Substitutions in a minibinder against an archaeal ArnR1-like domain

The starting design was a helical, 73-residue minibinder that laid its second and third helices against a largely helical target, an archaeal ArnR1-like winged helix-turn-helix domain-containing protein. All structures and binding effects here were computed from models, not measured.

Target: MKVPQEKQKYRSKGRIFADILKAVQDEGKARTTHILYKSNLSHDRLSKYLINLEESGLLVRTEDGEKVLYEITDKGQRFIAEFKRMEAFADAFGLDI

Starting binder: DEEDEDIDEIVEELSEILDEGEEEADDDEGDIINDLRDIFDEVQKLGLNDEIFVWILKFFAKVIKALLKKAQQ

Predicted structure:
């Protein structure tokens, strides 16, 4: 007996950042193609988000020849944890995050 | 510079809203404000770039304004 009154077809920036970090965390060392699949983003959009996450120190980018891998940092793990707390507040006040 | 002004203004607004909430909060509202402060402090320690940080500040402003509006009812 579920009547969805609201559908969220568009994710907020914070949700997208958290989804990317979670995808990288789940893989341990993630290539862009794996992140692309898990984040459900276009390549161009993902590239911009990855730059922001790397600049914030939430991901570390490693280049080994032509291989590019991403790993989550301790800060990235903390961001996921704090984002979950923010989601709980949004839910409690009926706000979209 | 647009980036500097936006961040400073948002931080100032958040601080003012938190101060108003503490002065007018009952015991239950005070616990909520303390939780929000704790989350904000942890997020500040992350050293996020401006784009991510501004988004977070605007989210906190929304939550605190909703709390204060509810308290006035």
């Amino acid at each position: 007996m579920k009547v969805p009154q609201e559908k969220q077809k568009y994710r907020s920036k914070g949700r997208i950042f958290a989804d990317i970090l979670k995808a990288v965390q789940d893989e341990g060392k993630a290539r862009t193609t794996h992140i692309l699949y898990k984040s459900n983003l276009s390549h161009d959009r993902l590239s911009k988000y990855l730059i922001n996450l790397e600049e914030s120190g939430l991901l570390v980018r490693t280049e080994d020849g032509e291989k590019v891998l991403y790993e989550i940092t301790d800060k990235g793990q903390r961001f996921i944890a704090e984002f979950k707390r923010m989601e709980a507040f949004a839910d409690a006040f009926g706000l979209d995050i | 510079d647009e980036e500097d002004e936006d961040i400073d203004e948002i931080v100032e607004e958040l601080s003012e809203i938190l101060d108003e909430g503490e002065e007018e909060a009952d015991d239950d509202e005070g616990d909520i404000i303390n939780d929000l402060r704790d989350i904000f402090d942890e997020v500040q320690k992350l050293g996020l770039n401006d784009e991510i940080f501004v988004w977070i500040l605007k989210f906190f402003a929304k939550v605190i304004k909703a709390l204060l509006k509810k308290a006035q009812q």

Binder helix 2 ran along target Lys75, Arg78, Glu82, Arg85 and Phe89. Helix 3 stretched from target Lys13 and Phe17 past Met86 to Phe93 and Leu95. Each trial was compared with the reference, the best design up to that point.

The first trial changed Asp35 to Gly in helix 2 and Leu48 to Pro in the following loop, and was predicted to be beneficial. Gly35 kept little of the contact with target Phe89, and Pro48 gave up target Leu58 and Phe79, only brushing Lys75. The binder shifted, bringing its Ile39 against target Met86 and its Ile52 against target Asn52 and Ser56, while several polar contacts disappeared. Proline may have stiffened the loop, but neither substitution was isolated. This variant became the reference.

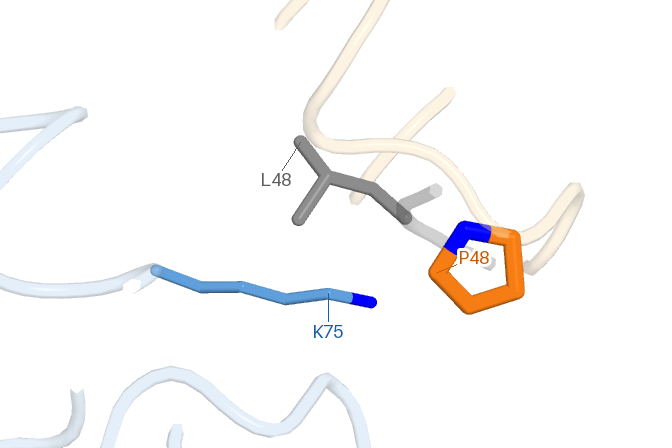
Leu48 to Pro near target Lys75, with the old binder overlaid on the new pose, the old side chain gray, the new one orange and target residues blue. Each close-up shows one of several predicted models, with close polar atoms joined by dashes; a bond that most other predictions lack is treated as absent in the text.

Leu36 to Lys, in helix 2, was predicted to be strongly deleterious. Leucine had rested against target Phe89, and the variant had no reliable placement. A charged lysine probably suited this aromatic surface poorly.

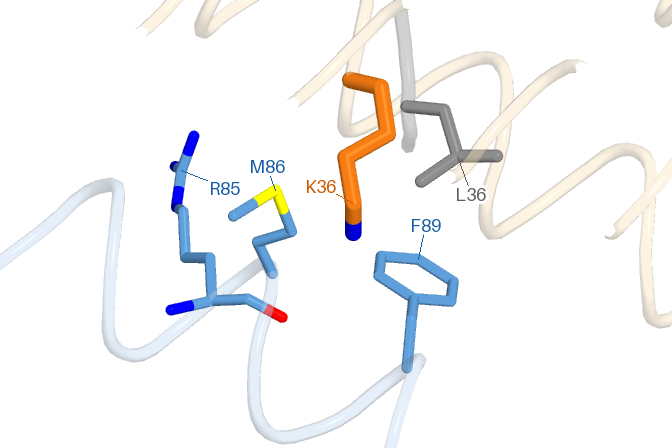
Leu36 to Lys with target Arg85, Met86 and Phe89.

Changing Ile39 to Asn together with Pro48 to Asp was predicted to be highly deleterious. Ile39 had lain against target Arg85, Met86 and Phe89, while Pro48 grazed Lys75. No dependable pose emerged, perhaps because asparagine weakened the hydrophobic face of helix 2, though the loop change could also have mattered.

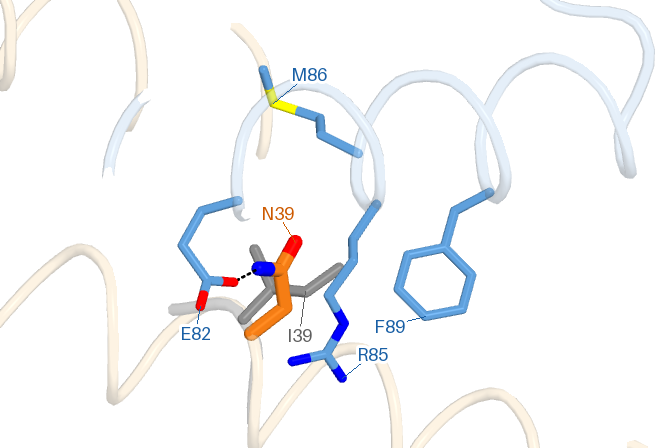
Ile39 to Asn with target Glu82, Arg85, Met86 and Phe89.

For Gly47 to Ala, in the loop, the predicted effect was deleterious. Glycine had skimmed target Lys75, whereas alanine made no consistent contact. The binder moved, gaining a salt bridge from its Glu51 to target Lys13 but losing the one from its Asp38 to target Arg85. The loop may need backbone angles that glycine adopts most easily.

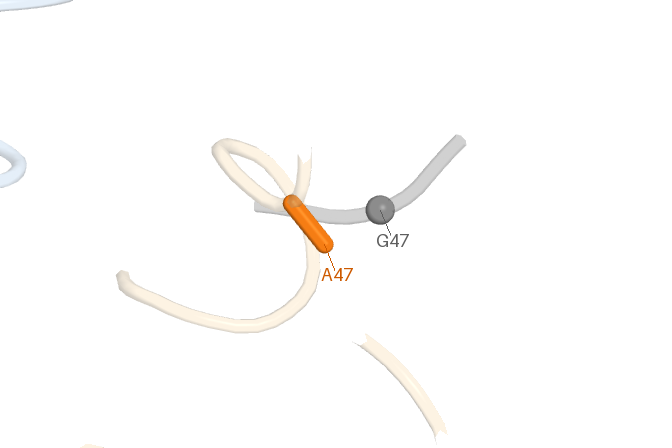
Gly47 to Ala, with the old binder overlaid on the new pose.

Gly47 to Tyr, paired with Trp55 to Asp, was predicted to be severely deleterious. Trp55, in helix 3, had covered target Lys13, Gly14 and Phe17, a surface that a small carboxylate could hardly fill. Losing either that ring or the loop glycine might explain why the variant could not be placed reliably.

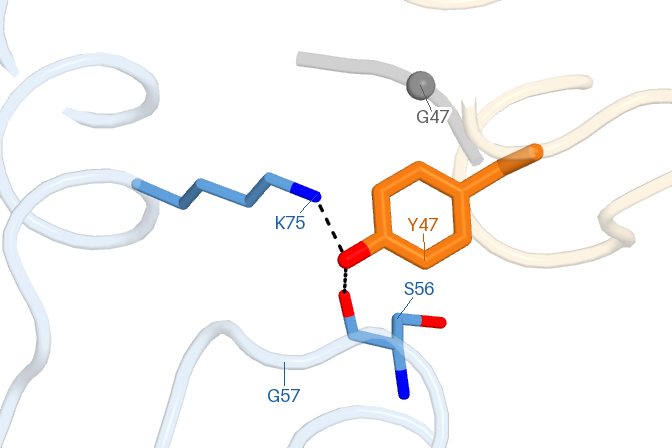
Gly47 to Tyr with target Ser56, Gly57 and Lys75.

The next trial combined Asp50 to Lys with Ile52 to Val, and the prediction was strongly deleterious. Asp50, in the loop, had hydrogen-bonded to target Ser56, and Ile52, early in helix 3, had touched target Asn52 and Ser56. The pair reversed a charge and trimmed a side chain, leaving the pose uncertain.

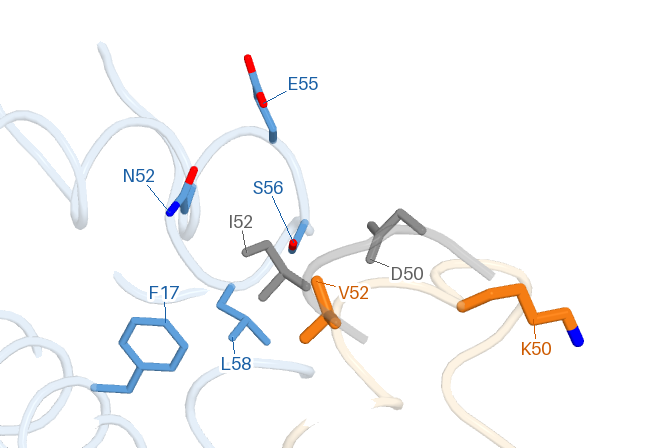
Ile52 to Val and Asp50 to Lys with target Phe17, Asn52, Glu55 and Ser56.

Lys70 to Arg, late in helix 3, was predicted to be highly deleterious. Lysine had lain across target Phe93 and Leu95, and the variant found no convincing pose. Those contacts did not explain so large an effect from a change that preserved the charge.

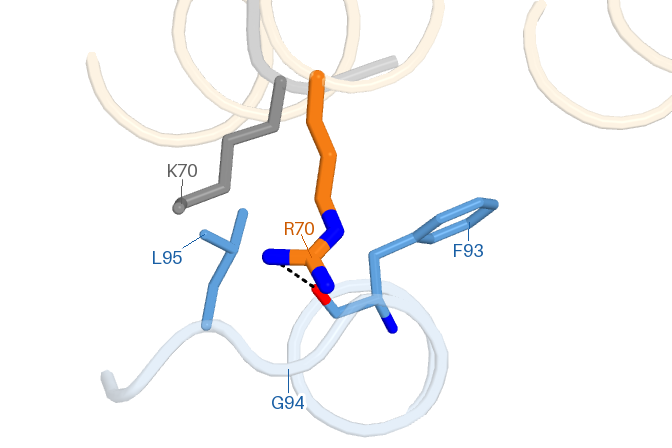
Lys70 to Arg with target Phe93, Gly94 and Leu95.

Lys70 to Leu was also predicted to be strongly deleterious. Leucine might seem a good match for target Phe93 and Leu95, yet no trustworthy pose resulted, and the contacts offered no clear reason.

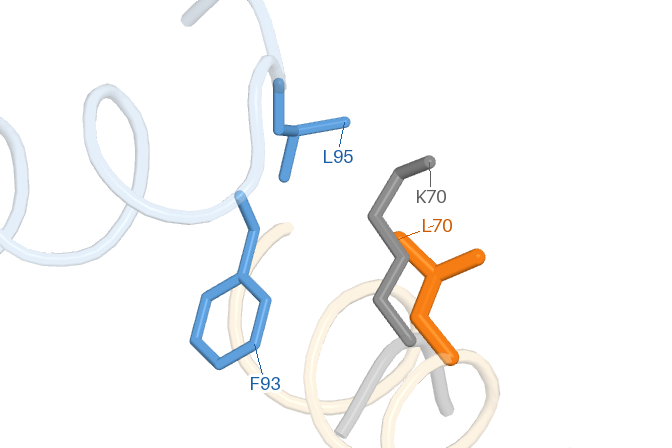
Lys70 to Leu with target Phe93 and Leu95.

On its own, Ile52 to Val was predicted to be beneficial. Valine retained target Asn52 and Ser56 and added Phe17, so the shorter side chain may have seated more comfortably. Binder Phe59 gained contact with target Arg15, although the bridge from binder Asp38 to target Arg85 was lost. This variant became the reference, and its result pointed to Asp50 to Lys as the likely problem in the earlier pair.

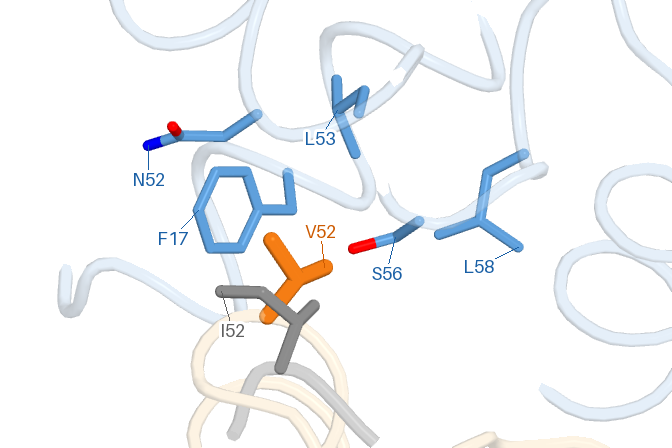
Ile52 to Val with target Phe17, Asn52 and Ser56.

Substituting Phe59 to Ile and Phe60 to Leu gave a severely deleterious prediction. In the middle of helix 3, both rings had met target Phe83 and Met86, with Phe59 also reaching Gly14 and Arg15, and Phe60 reaching Glu82. The variant lacked a reliable pose, suggesting that smaller aliphatic groups could not replace this aromatic pair.

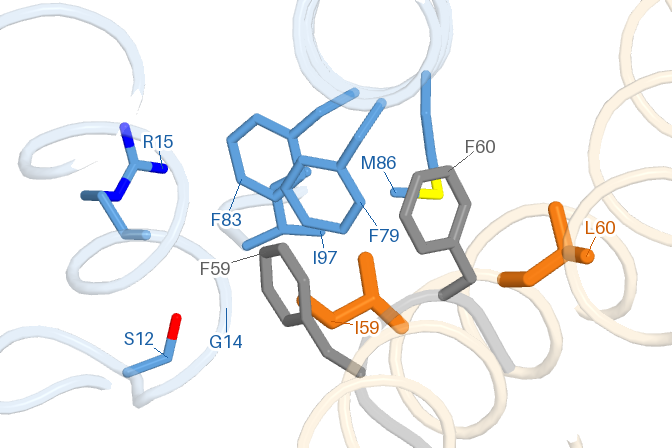
Phe59 to Ile and Phe60 to Leu with target Gly14, Arg15, Phe83 and Met86.

Ile56 to Asn with Ala71 to Pro, both in helix 3, was predicted to be highly deleterious. Ile56 had contacted target Phe17 and Phe79, and Ala71 had touched target Phe93. A polar amide between aromatic rings, or a proline disturbing the helix end, could each account for the unresolved pose.

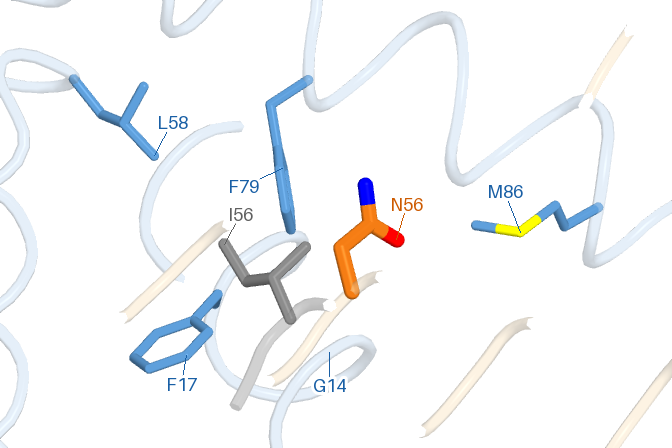
Ile56 to Asn with target Phe17, Leu58 and Phe79.

A strongly deleterious effect was predicted for Phe59 to Leu with Ala66 to Val. The first again removed the ring against target Phe83 and Met86. The second put a branched residue, less suited to helices, where alanine had fitted against target Leu95. No dependable pose remained to distinguish their effects.

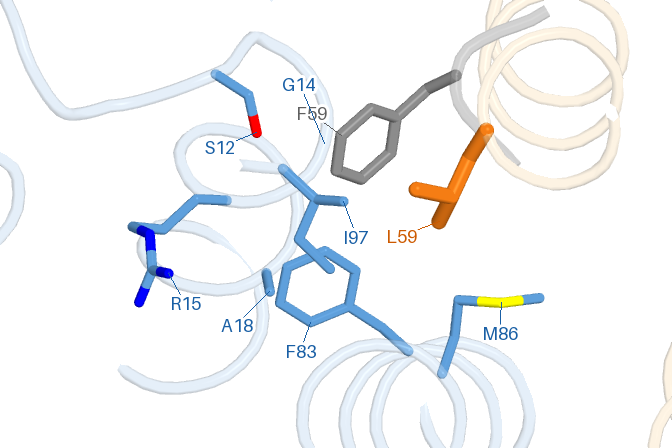
Phe59 to Leu with target Gly14, Arg15, Phe83 and Met86.

Leu46 to Phe, also paired with Ala66 to Val, was predicted to be severely deleterious. At the end of helix 2, Leu46 had nestled against target Arg78 and Phe79, with a backbone hydrogen bond to Lys75. The variant had no credible placement. Crowding by the ring was possible, but Val66, shared with the preceding trial, was equally suspect.

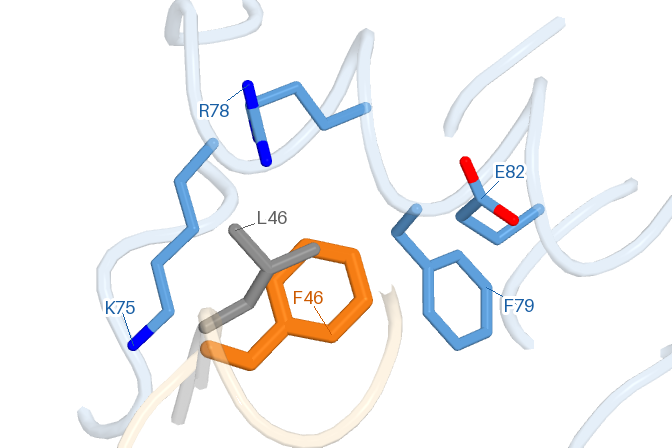
Leu46 to Phe with target Lys75, Arg78 and Phe79.

Gly35 to Glu and Glu42 to Asn, both in helix 2, were together predicted to be beneficial. Where glycine had made only slight contact, Glu35 formed a salt bridge with target Arg85 and leaned on Phe89. Asn42 gave up a salt bridge to target Arg78 but replaced a like-charge encounter with target Glu82 by a hydrogen bond. Binder Asp38 also recovered its bridge to target Arg85. Better charge matching plausibly explained the gain, and the pair was carried into the reference.

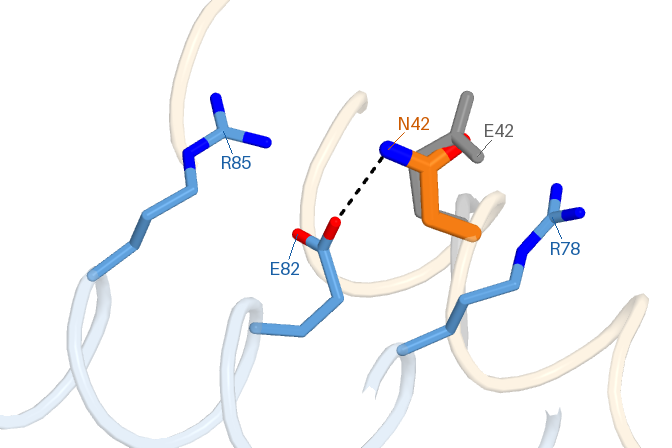
Glu42 to Asn with target Arg78, Glu82 and Arg85.

Retried on this reference, Lys70 to Arg was predicted to be neutral. Lysine had touched only target Phe93, while arginine also reached Leu95 and hydrogen-bonded to the backbone of Phe93 and Gly94. The added contacts brought no clear advantage, so lysine stayed. The contrast with the earlier trial suggested that the effect depended on the rest of the binder.

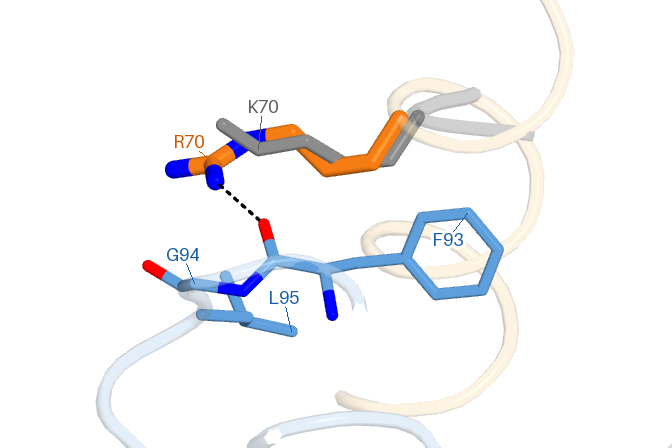
Lys70 to Arg with target Phe93, Gly94 and Leu95.

Ile32 to Gln with Val63 to Leu was predicted to be strongly deleterious. In helix 2, Gln32 kept target Phe89 but lost Phe93. In helix 3, Leu63 kept target Met86 and exchanged Ile97 for Phe89, Ala90 and Leu95. Meanwhile, binder Trp55 left target Phe17, and binder Phe59 left target Gly14 and Arg15. The larger leucine may have displaced these rings, though the polar glutamine could share the blame.

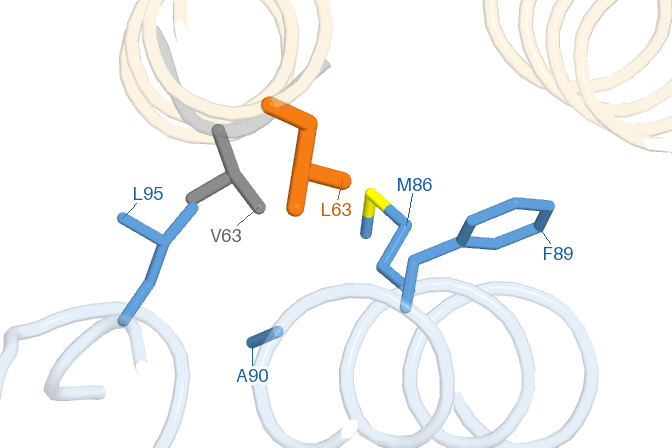
Val63 to Leu with target Met86, Phe89, Ala90 and Leu95, the old binder overlaid on the new pose.

The best design overall carried Asp35 to Glu, Glu42 to Asn, Leu48 to Pro and Ile52 to Val. It had a confidently modelled interface and was predicted to bind far better than the start.

Final binder: DEEDEDIDEIVEELSEILDEGEEEADDDEGDIINELRDIFDNVQKLGPNDEVFVWILKFFAKVIKALLKKAQQ

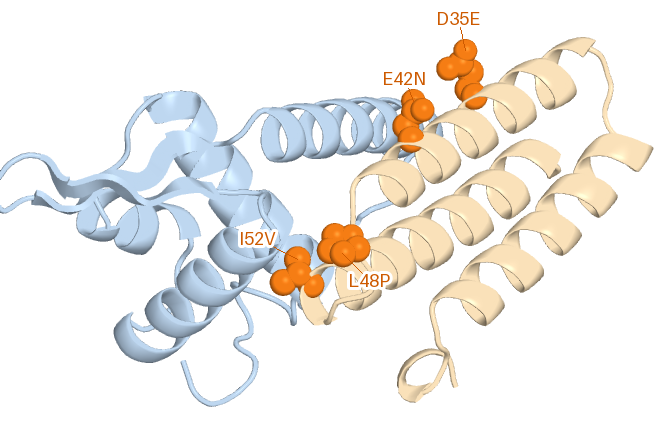
The final complex, with the target pale blue, the binder pale orange and side chains that differ from the start as orange spheres.

For this target, the predictions favored a hydrophobic centre with well-matched polar edges, though many positions were tested only in pairs. On the binder, that meant aliphatic Ile32, Leu36 and Ile39 against target Phe89, and Leu46 and Ile56 against target Phe79. It meant aromatic Trp55, Phe59 and Phe60 over target Phe17, Phe83 and Met86, with compact side chains at Val52, Val63 and Ala66. At the edges, the favored binder had acidic Glu35 and Asp38 facing target Arg85, neutral Asn42 facing target Glu82, and Asp50 beside target Ser56, in a loop that kept Gly47 and Pro48. The predictions argued against polar substitutions in the hydrophobic face, removing the central rings, enlarging the compact residues or reversing the charge of binder Asp50.